# Side-chain swaps in a minibinder against a winged helix-turn-helix regulator

The target was a winged helix-turn-helix transcriptional regulator from Chloroflexota, or possibly one domain of it.

Target sequence: MPKLAPVTDLIETLKLLADPTRLAIFNLLMQGVQCNCELGDQLGLPMNLISHHLKALRDAGWVNAERDANDARWVYYAINPRALNQLREQLSAFLDPQRIKPRQPKCGPRVDAAASTRVAQRERVGK

Starting binder sequence: SNKYLIALFLILILLISDEEELEKEIELFKERAKENGMSDKKTELVVEAGRGIFRQLQEEENS

In silico complex, binder last:
Amino acid sequence: MPKLAPVTDLIETLKLLADPTRLAIFNLLMQGVQCNCELGDQLGLPMNLISHHLKALRDAGWVNAERDANDARWVYYAINPRALNQLREQLSAFLDPQRIKPRQPKCGPRVDAAASTRVAQRERVGK
Amino acid sequence: SNKYLIALFLILILLISDEEELEKEIELFKERAKENGMSDKKTELVVEAGRGIFRQLQEEENS
């Protein structure tokens, strides 16, 4: 399914990232930090809080997780490399002026209703 | 509160294309963060993430 730029997806993405702790985790991952313990150590935060934020980032597709090939107790995290560019593309598509459609009235005086607007016929201005 | 300020900053970072604009937006964010009572620690975390996001997007454009 090709990605569309629906308003709800954009809003949810911005809400996800607009958290200082989650942004700090995201930034450390971009710098190559890969595991919960180092994230917790660098931020001075408990590992259960780090794991909570990583789950949110992973569920939203920002972060991938992979277990160590030799010791499955270790999990490594990495930024999804397309996520930021996809976000920028979604924002640009939402803000594209070409989305503005010509007015197509669906309320107020009916398109075919010259007679039904008798009460407002005399060029009634709103108020 | 601080979440709207952070969201606006992120939007601006996603839309800018040069480092001089980045530094201007960072300074504006710092001023707004102080006015809104955001701690210096949280402000620094957001600013550093903004720099990282900008750098990552620049690298993706050049690849």

All structures, and all judgments of whether a swap strengthened, weakened or preserved binding, were computed rather than measured.

Trial 1. Here is what L45I and I53M did to the starting binder: they lowered its predicted affinity. Both positions lay in the binder's third helix and kept their partners, with I45 against target A24 and M53 against target L84. Nearby, binder V46 lost touch with target P20, and binder E48 lost a backbone hydrogen bond to target N27, which may explain the decline. The starting design remained the parent sequence, the one on which further swaps were made.

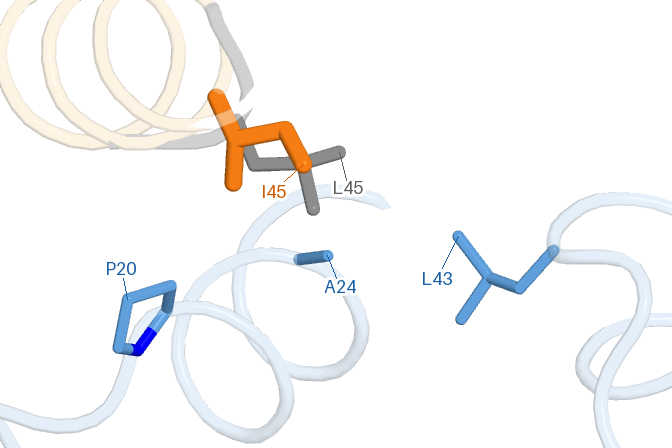
L45I near target P20, A24 and L43, with the old side chain in gray, the new one in orange and target residues in blue. These views use one predicted model apiece and draw its polar contacts as dashes; the text follows the consensus of the predictions, so the two can differ.

Trial 2. K3T with V46W likely made a far poorer binder than the parent sequence. K3, in the binder's first helix, had only grazed target A18, while V46 had nestled against target P20 and L23. The variant could not be placed on the target with confidence. Tryptophan may have been too bulky for valine's space, though K3T could also have contributed.

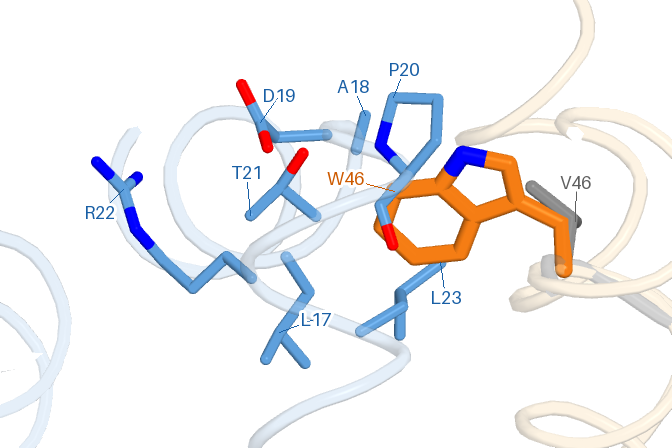
V46W laid onto the parent sequence's pose, beside target L17 through L23.

Trial 3. Modeling suggested that, upon K3E, the binder lost affinity for the target. Lysine had brushed target A18, and glutamate made similarly faint contact with target K15 and A18. An acid near a lysine might seem attractive, but no salt bridge appeared. These light contacts did not explain the loss.

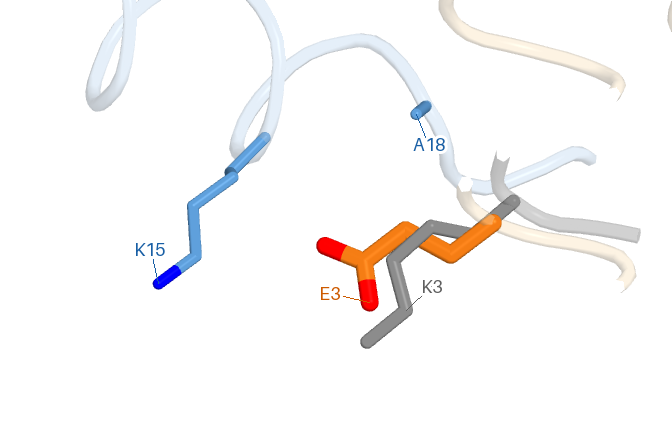
K3E beside target K15 and A18.

Trial 4. Together, K42M and E61I lowered the predicted affinity. In the binder's third helix, methionine rested on target P20 just as lysine had, and binder L10 picked up target A18. Isoleucine, however, gave up E61's salt bridge with target R88 and found no lasting partner. Losing that charge pair was a plausible cause, although neither swap was tried alone.

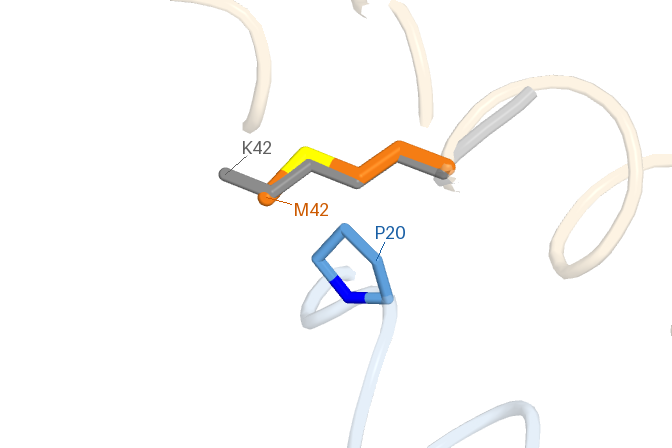
K42M next to target P20.

Trial 5. With I11L and L15I, the binder was likely much weaker than the parent sequence. At position 11 of its first helix, leucine kept the contact with target L14 and added target L91. At position 15, isoleucine held target L91 but no longer reached L95. Isoleucine branches closer to the backbone than leucine, so this hydrophobic patch may have been sensitive to shape as well as greasiness.

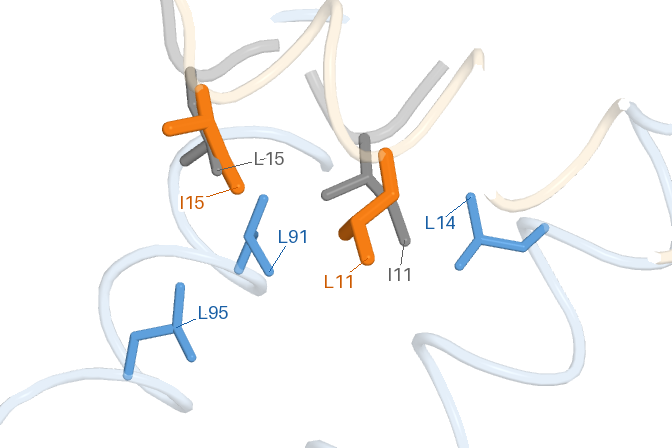
I11L and L15I with target L14, L91 and L95.

Trial 6. Modeling suggested that, upon K42N and L45I, the binder gained affinity. N42 stayed against target P20. Where L45 had met only target A24, I45 also engaged P20 and L23. Binder I45 and A49 formed backbone hydrogen bonds to target N27, while binder E48 lost its own; binder L10 also left target L23, and V46 left P20. L45I had not spread this way in trial 1, so its effect seemed to depend on the accompanying swap. Both swaps entered the parent sequence.

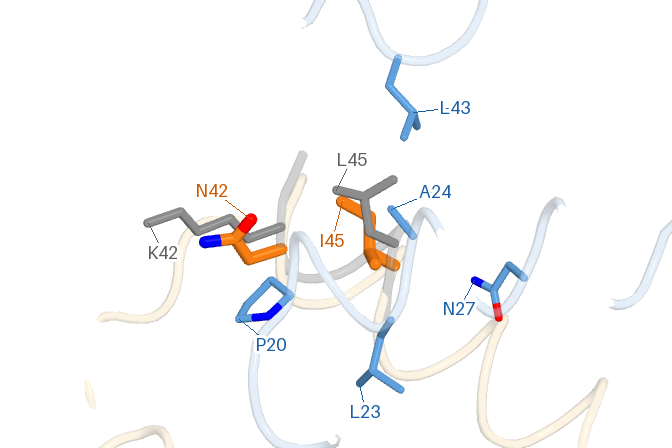
L45I and K42N with target P20, L23, A24, N27 and L43.

Trial 7. Here is what K3G and V46I did: they sharply lowered the predicted affinity. In the current parent sequence, binder K3 lay along target K15, despite the nearby positive charge of target R22; glycine merely skimmed target A18. I46 kept valine's contact with target L23, but neighboring I45 lost both L23 and its hydrogen bond to target N27. Binder L15 also lost target L95, while L10 gained target A18. Glycine may have loosened the first helix, or the larger isoleucine may have displaced its neighbor.

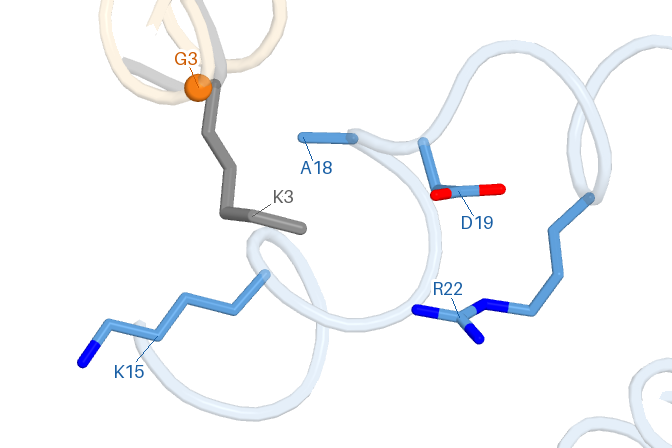
K3G near target K15, A18, D19 and R22.

Trial 8. L57I alone likely gave a far poorer binder than the parent sequence. Late in the binder's third helix, leucine had spanned L84, N85 and R88 on a target helix. Isoleucine retained only R88. The two side chains are the same size, so leucine's more distant branch point was probably what let it cover this surface.

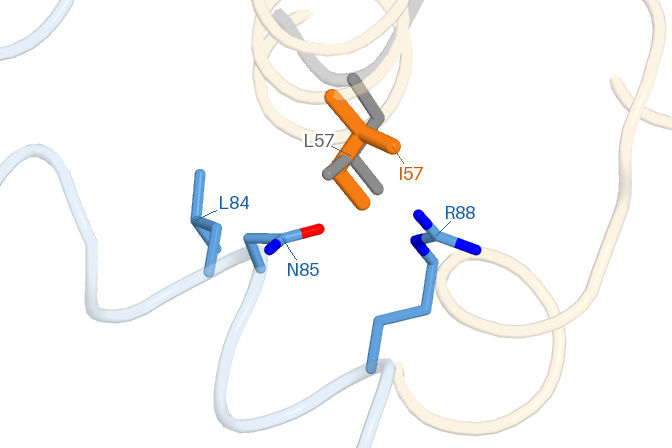
L57I facing target L84, N85 and R88.

Trial 9. Modeling suggested that, upon L14I, the binder roughly retained its affinity. The new first-helix isoleucine kept target L87 and L91 and added R88, and binder L10 regained target L23. In exchange, binder I11 lost target L91, binder L15 lost target L95, and binder I45 lost its hydrogen bond to target N27. The gains and losses apparently balanced, and the parent sequence kept leucine.

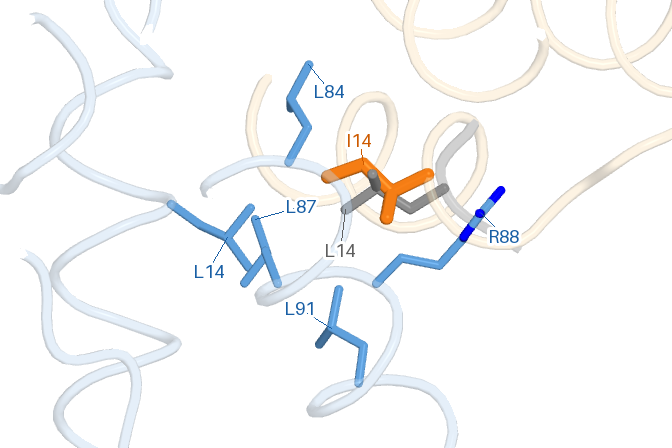
Binder L14I among target L14, L84, L87, R88 and L91.

Trial 10. At the same binder position, L14E greatly reduced the predicted affinity. Leucine had sat against target L87 and L91, whereas the glutamate variant had no reliable modeled placement. Burying a charge among leucines means stripping away its water with little in return. Together with trial 9, this suggested that the site tolerated a change of shape but needed a nonpolar side chain.

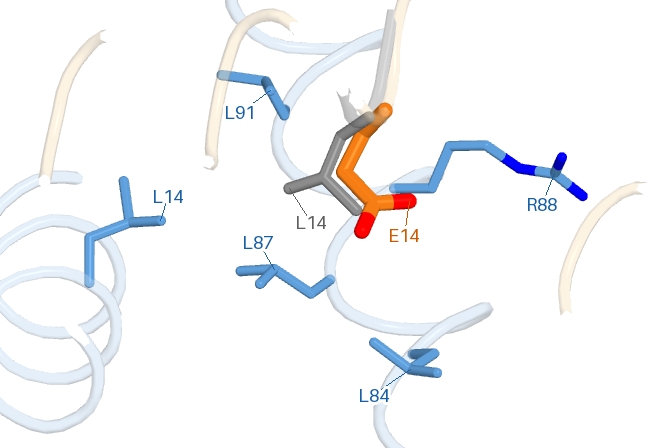
Binder L14E laid onto the parent sequence's pose, among target L14, L84, L87, R88 and L91.

Trial 11. Y4D with A49M likely left the binder far weaker than the parent sequence. Binder Y4 had been only marginally in touch with target K15, while A49 sat against target L23 and made a backbone hydrogen bond to target N27. No trustworthy arrangement of the complex emerged. Methionine may have crowded a spot where the third helix ran close to the target, but the effect of Y4D could not be separated out.

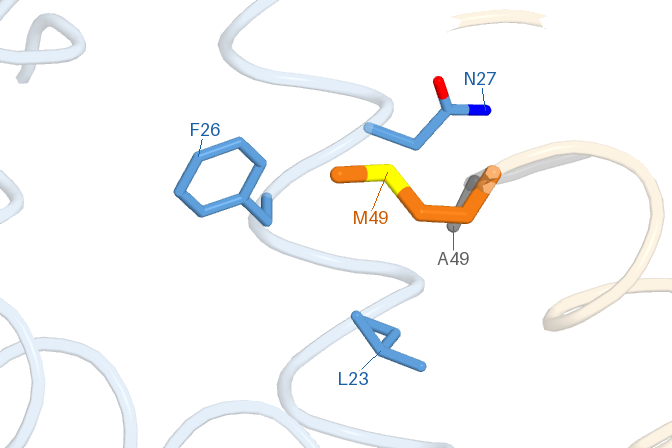
A49M near target L23, F26 and N27.

Trial 12. Modeling suggested that, upon G52N, the binder gained affinity for the target. Glycine, in the binder's third helix, had hardly reached target M30. Asparagine rested against M30 and hydrogen-bonded to target N27. Its short amide side chain appeared to fill unused space while offering a polar partner to a polar target residue. N52 joined the parent sequence.

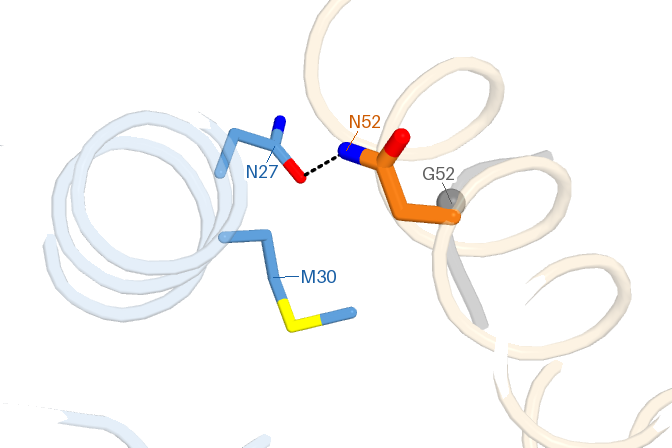
G52N with target N27 and M30.

Trial 13. Here is what N42W and E61Y did: they cut the predicted affinity steeply. Tryptophan kept target P20 and added T21, while tyrosine dropped E61's now faint contact with target R88. Binder L10 gained target L23 and A49 gained contact with target N27. However, binder I45 lost L23 and its hydrogen bond to N27, and binder K3 lost a hydrogen bond to the backbone of target K15. The large rings may have shifted the binder off these contacts.

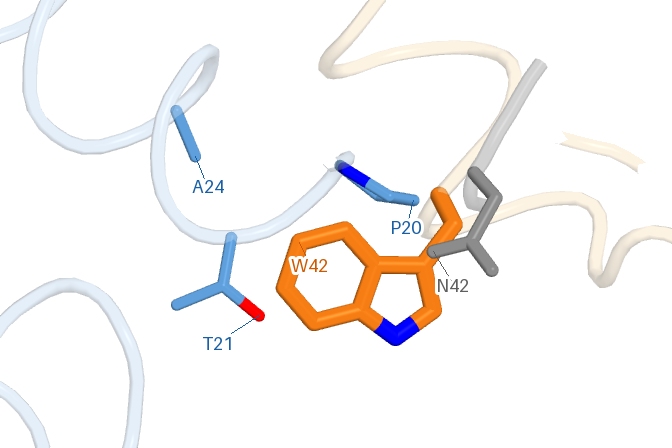
N42W beside target P20, T21 and A24.

Trial 14. I6V and A7K likely produced a much poorer binder than the parent sequence. In the binder's first helix, I6 had covered target A18 and P20, and A7 had just reached A18. The variant's position on the target was too uncertain to read contacts from. Valine may have been too short, or lysine unwelcome near target L14 and the positively charged K15.

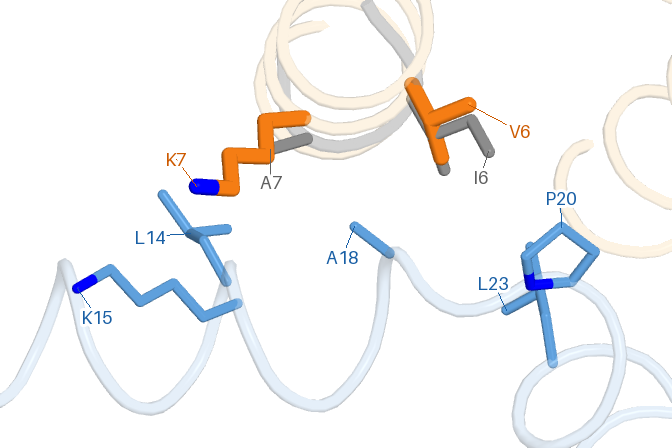
I6V and A7K near target L14, K15, A18, P20 and L23.

Trial 15. Modeling suggested that, upon I6R and E61M, the binder lost a great deal of affinity. Again, no dependable bound structure was found. Binder E61 had been only loosely associated with target R88, whereas I6 had lain against target A18 and P20. A long, charged arginine on that nonpolar surface was therefore the likelier cause, though this remained an inference.

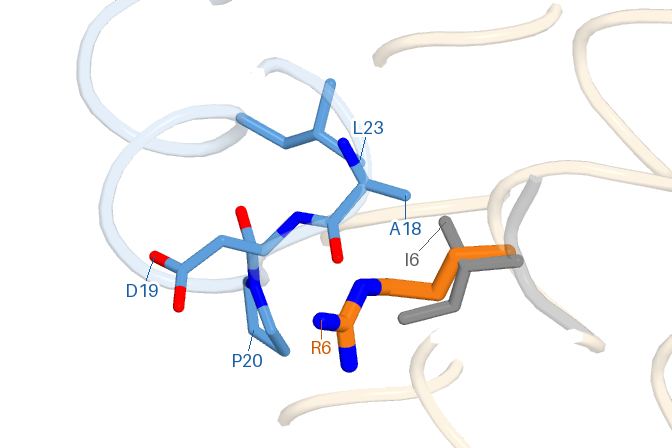
I6R laid onto the parent sequence's pose, near target A18, D19, P20 and L23.

Trial 16. Together, A7I and I53M raised the predicted affinity. Where binder A7 had scarcely met target A18, isoleucine lay against target L14, K15 and A18. M53 kept the contacts that I53 had made with target F26 and L84. Binder L14 added target R88 and A49 added target F26, while L57 lost target N85. The broader nonpolar contact at position 7 was a plausible source of the gain, but neither swap was isolated. Both were carried forward.

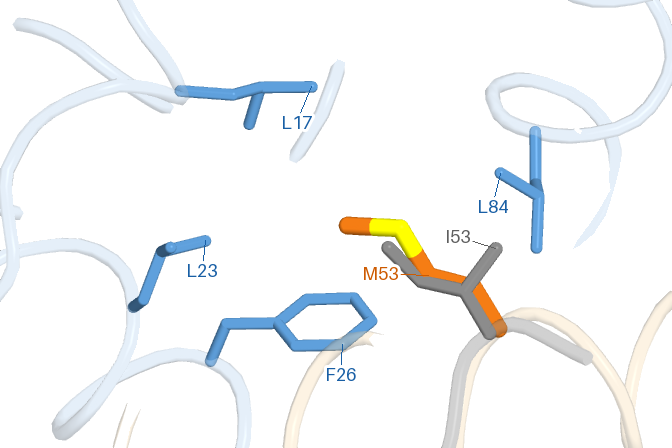
I53M with target L17, L23, F26 and L84.

The best design overall came from trial 16 and carried A7I, K42N, L45I, G52N and I53M. It was predicted to bind far better than the starting design, and its interface was modeled with confidence.

Final binder sequence: SNKYLIILFLILILLISDEEELEKEIELFKERAKENGMSDKNTEIVVEAGRNMFRQLQEEENS

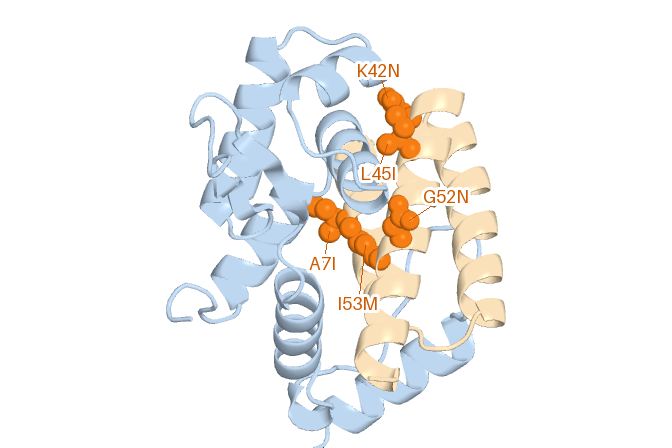
The whole final complex, with the target in pale blue, the binder in pale orange and side chains that differ from the start as orange spheres.

For this target, the predictions favored two binder helices bearing closely fitted nonpolar side chains. In the first helix, that meant isoleucines at 6 and 7 against the target's L14, K15, A18 and P20, with L10 and I11 against target L17 and L14. Binder position 14 accepted leucine or isoleucine against target L87 and L91, while leucine at 15 reached target L95. Lysine at binder position 3, hydrogen-bonded to the backbone of target K15, fared better than glutamate.

In the third helix, the predictions favored N42 together with I45 around target P20, L23 and A24, and the compact V46 and A49 against target L23. Binder position 52 benefited from an amide that could hydrogen-bond to target N27, and E48 added a hydrogen bond to target Q31. Isoleucine or methionine at 53 covered target F26 and L84, leucine at 57 spanned target L84 and R88, and glutamate at 61 paired with R88.

The clearest swaps to avoid were a charge at binder position 14 and isoleucine at 57. Paired swaps also argued, less directly, against bulk at 42, 46 and 49, a smaller or charged residue at 6, lysine at 7, exchanging the side chains at 11 and 15, and giving up the acid at 61.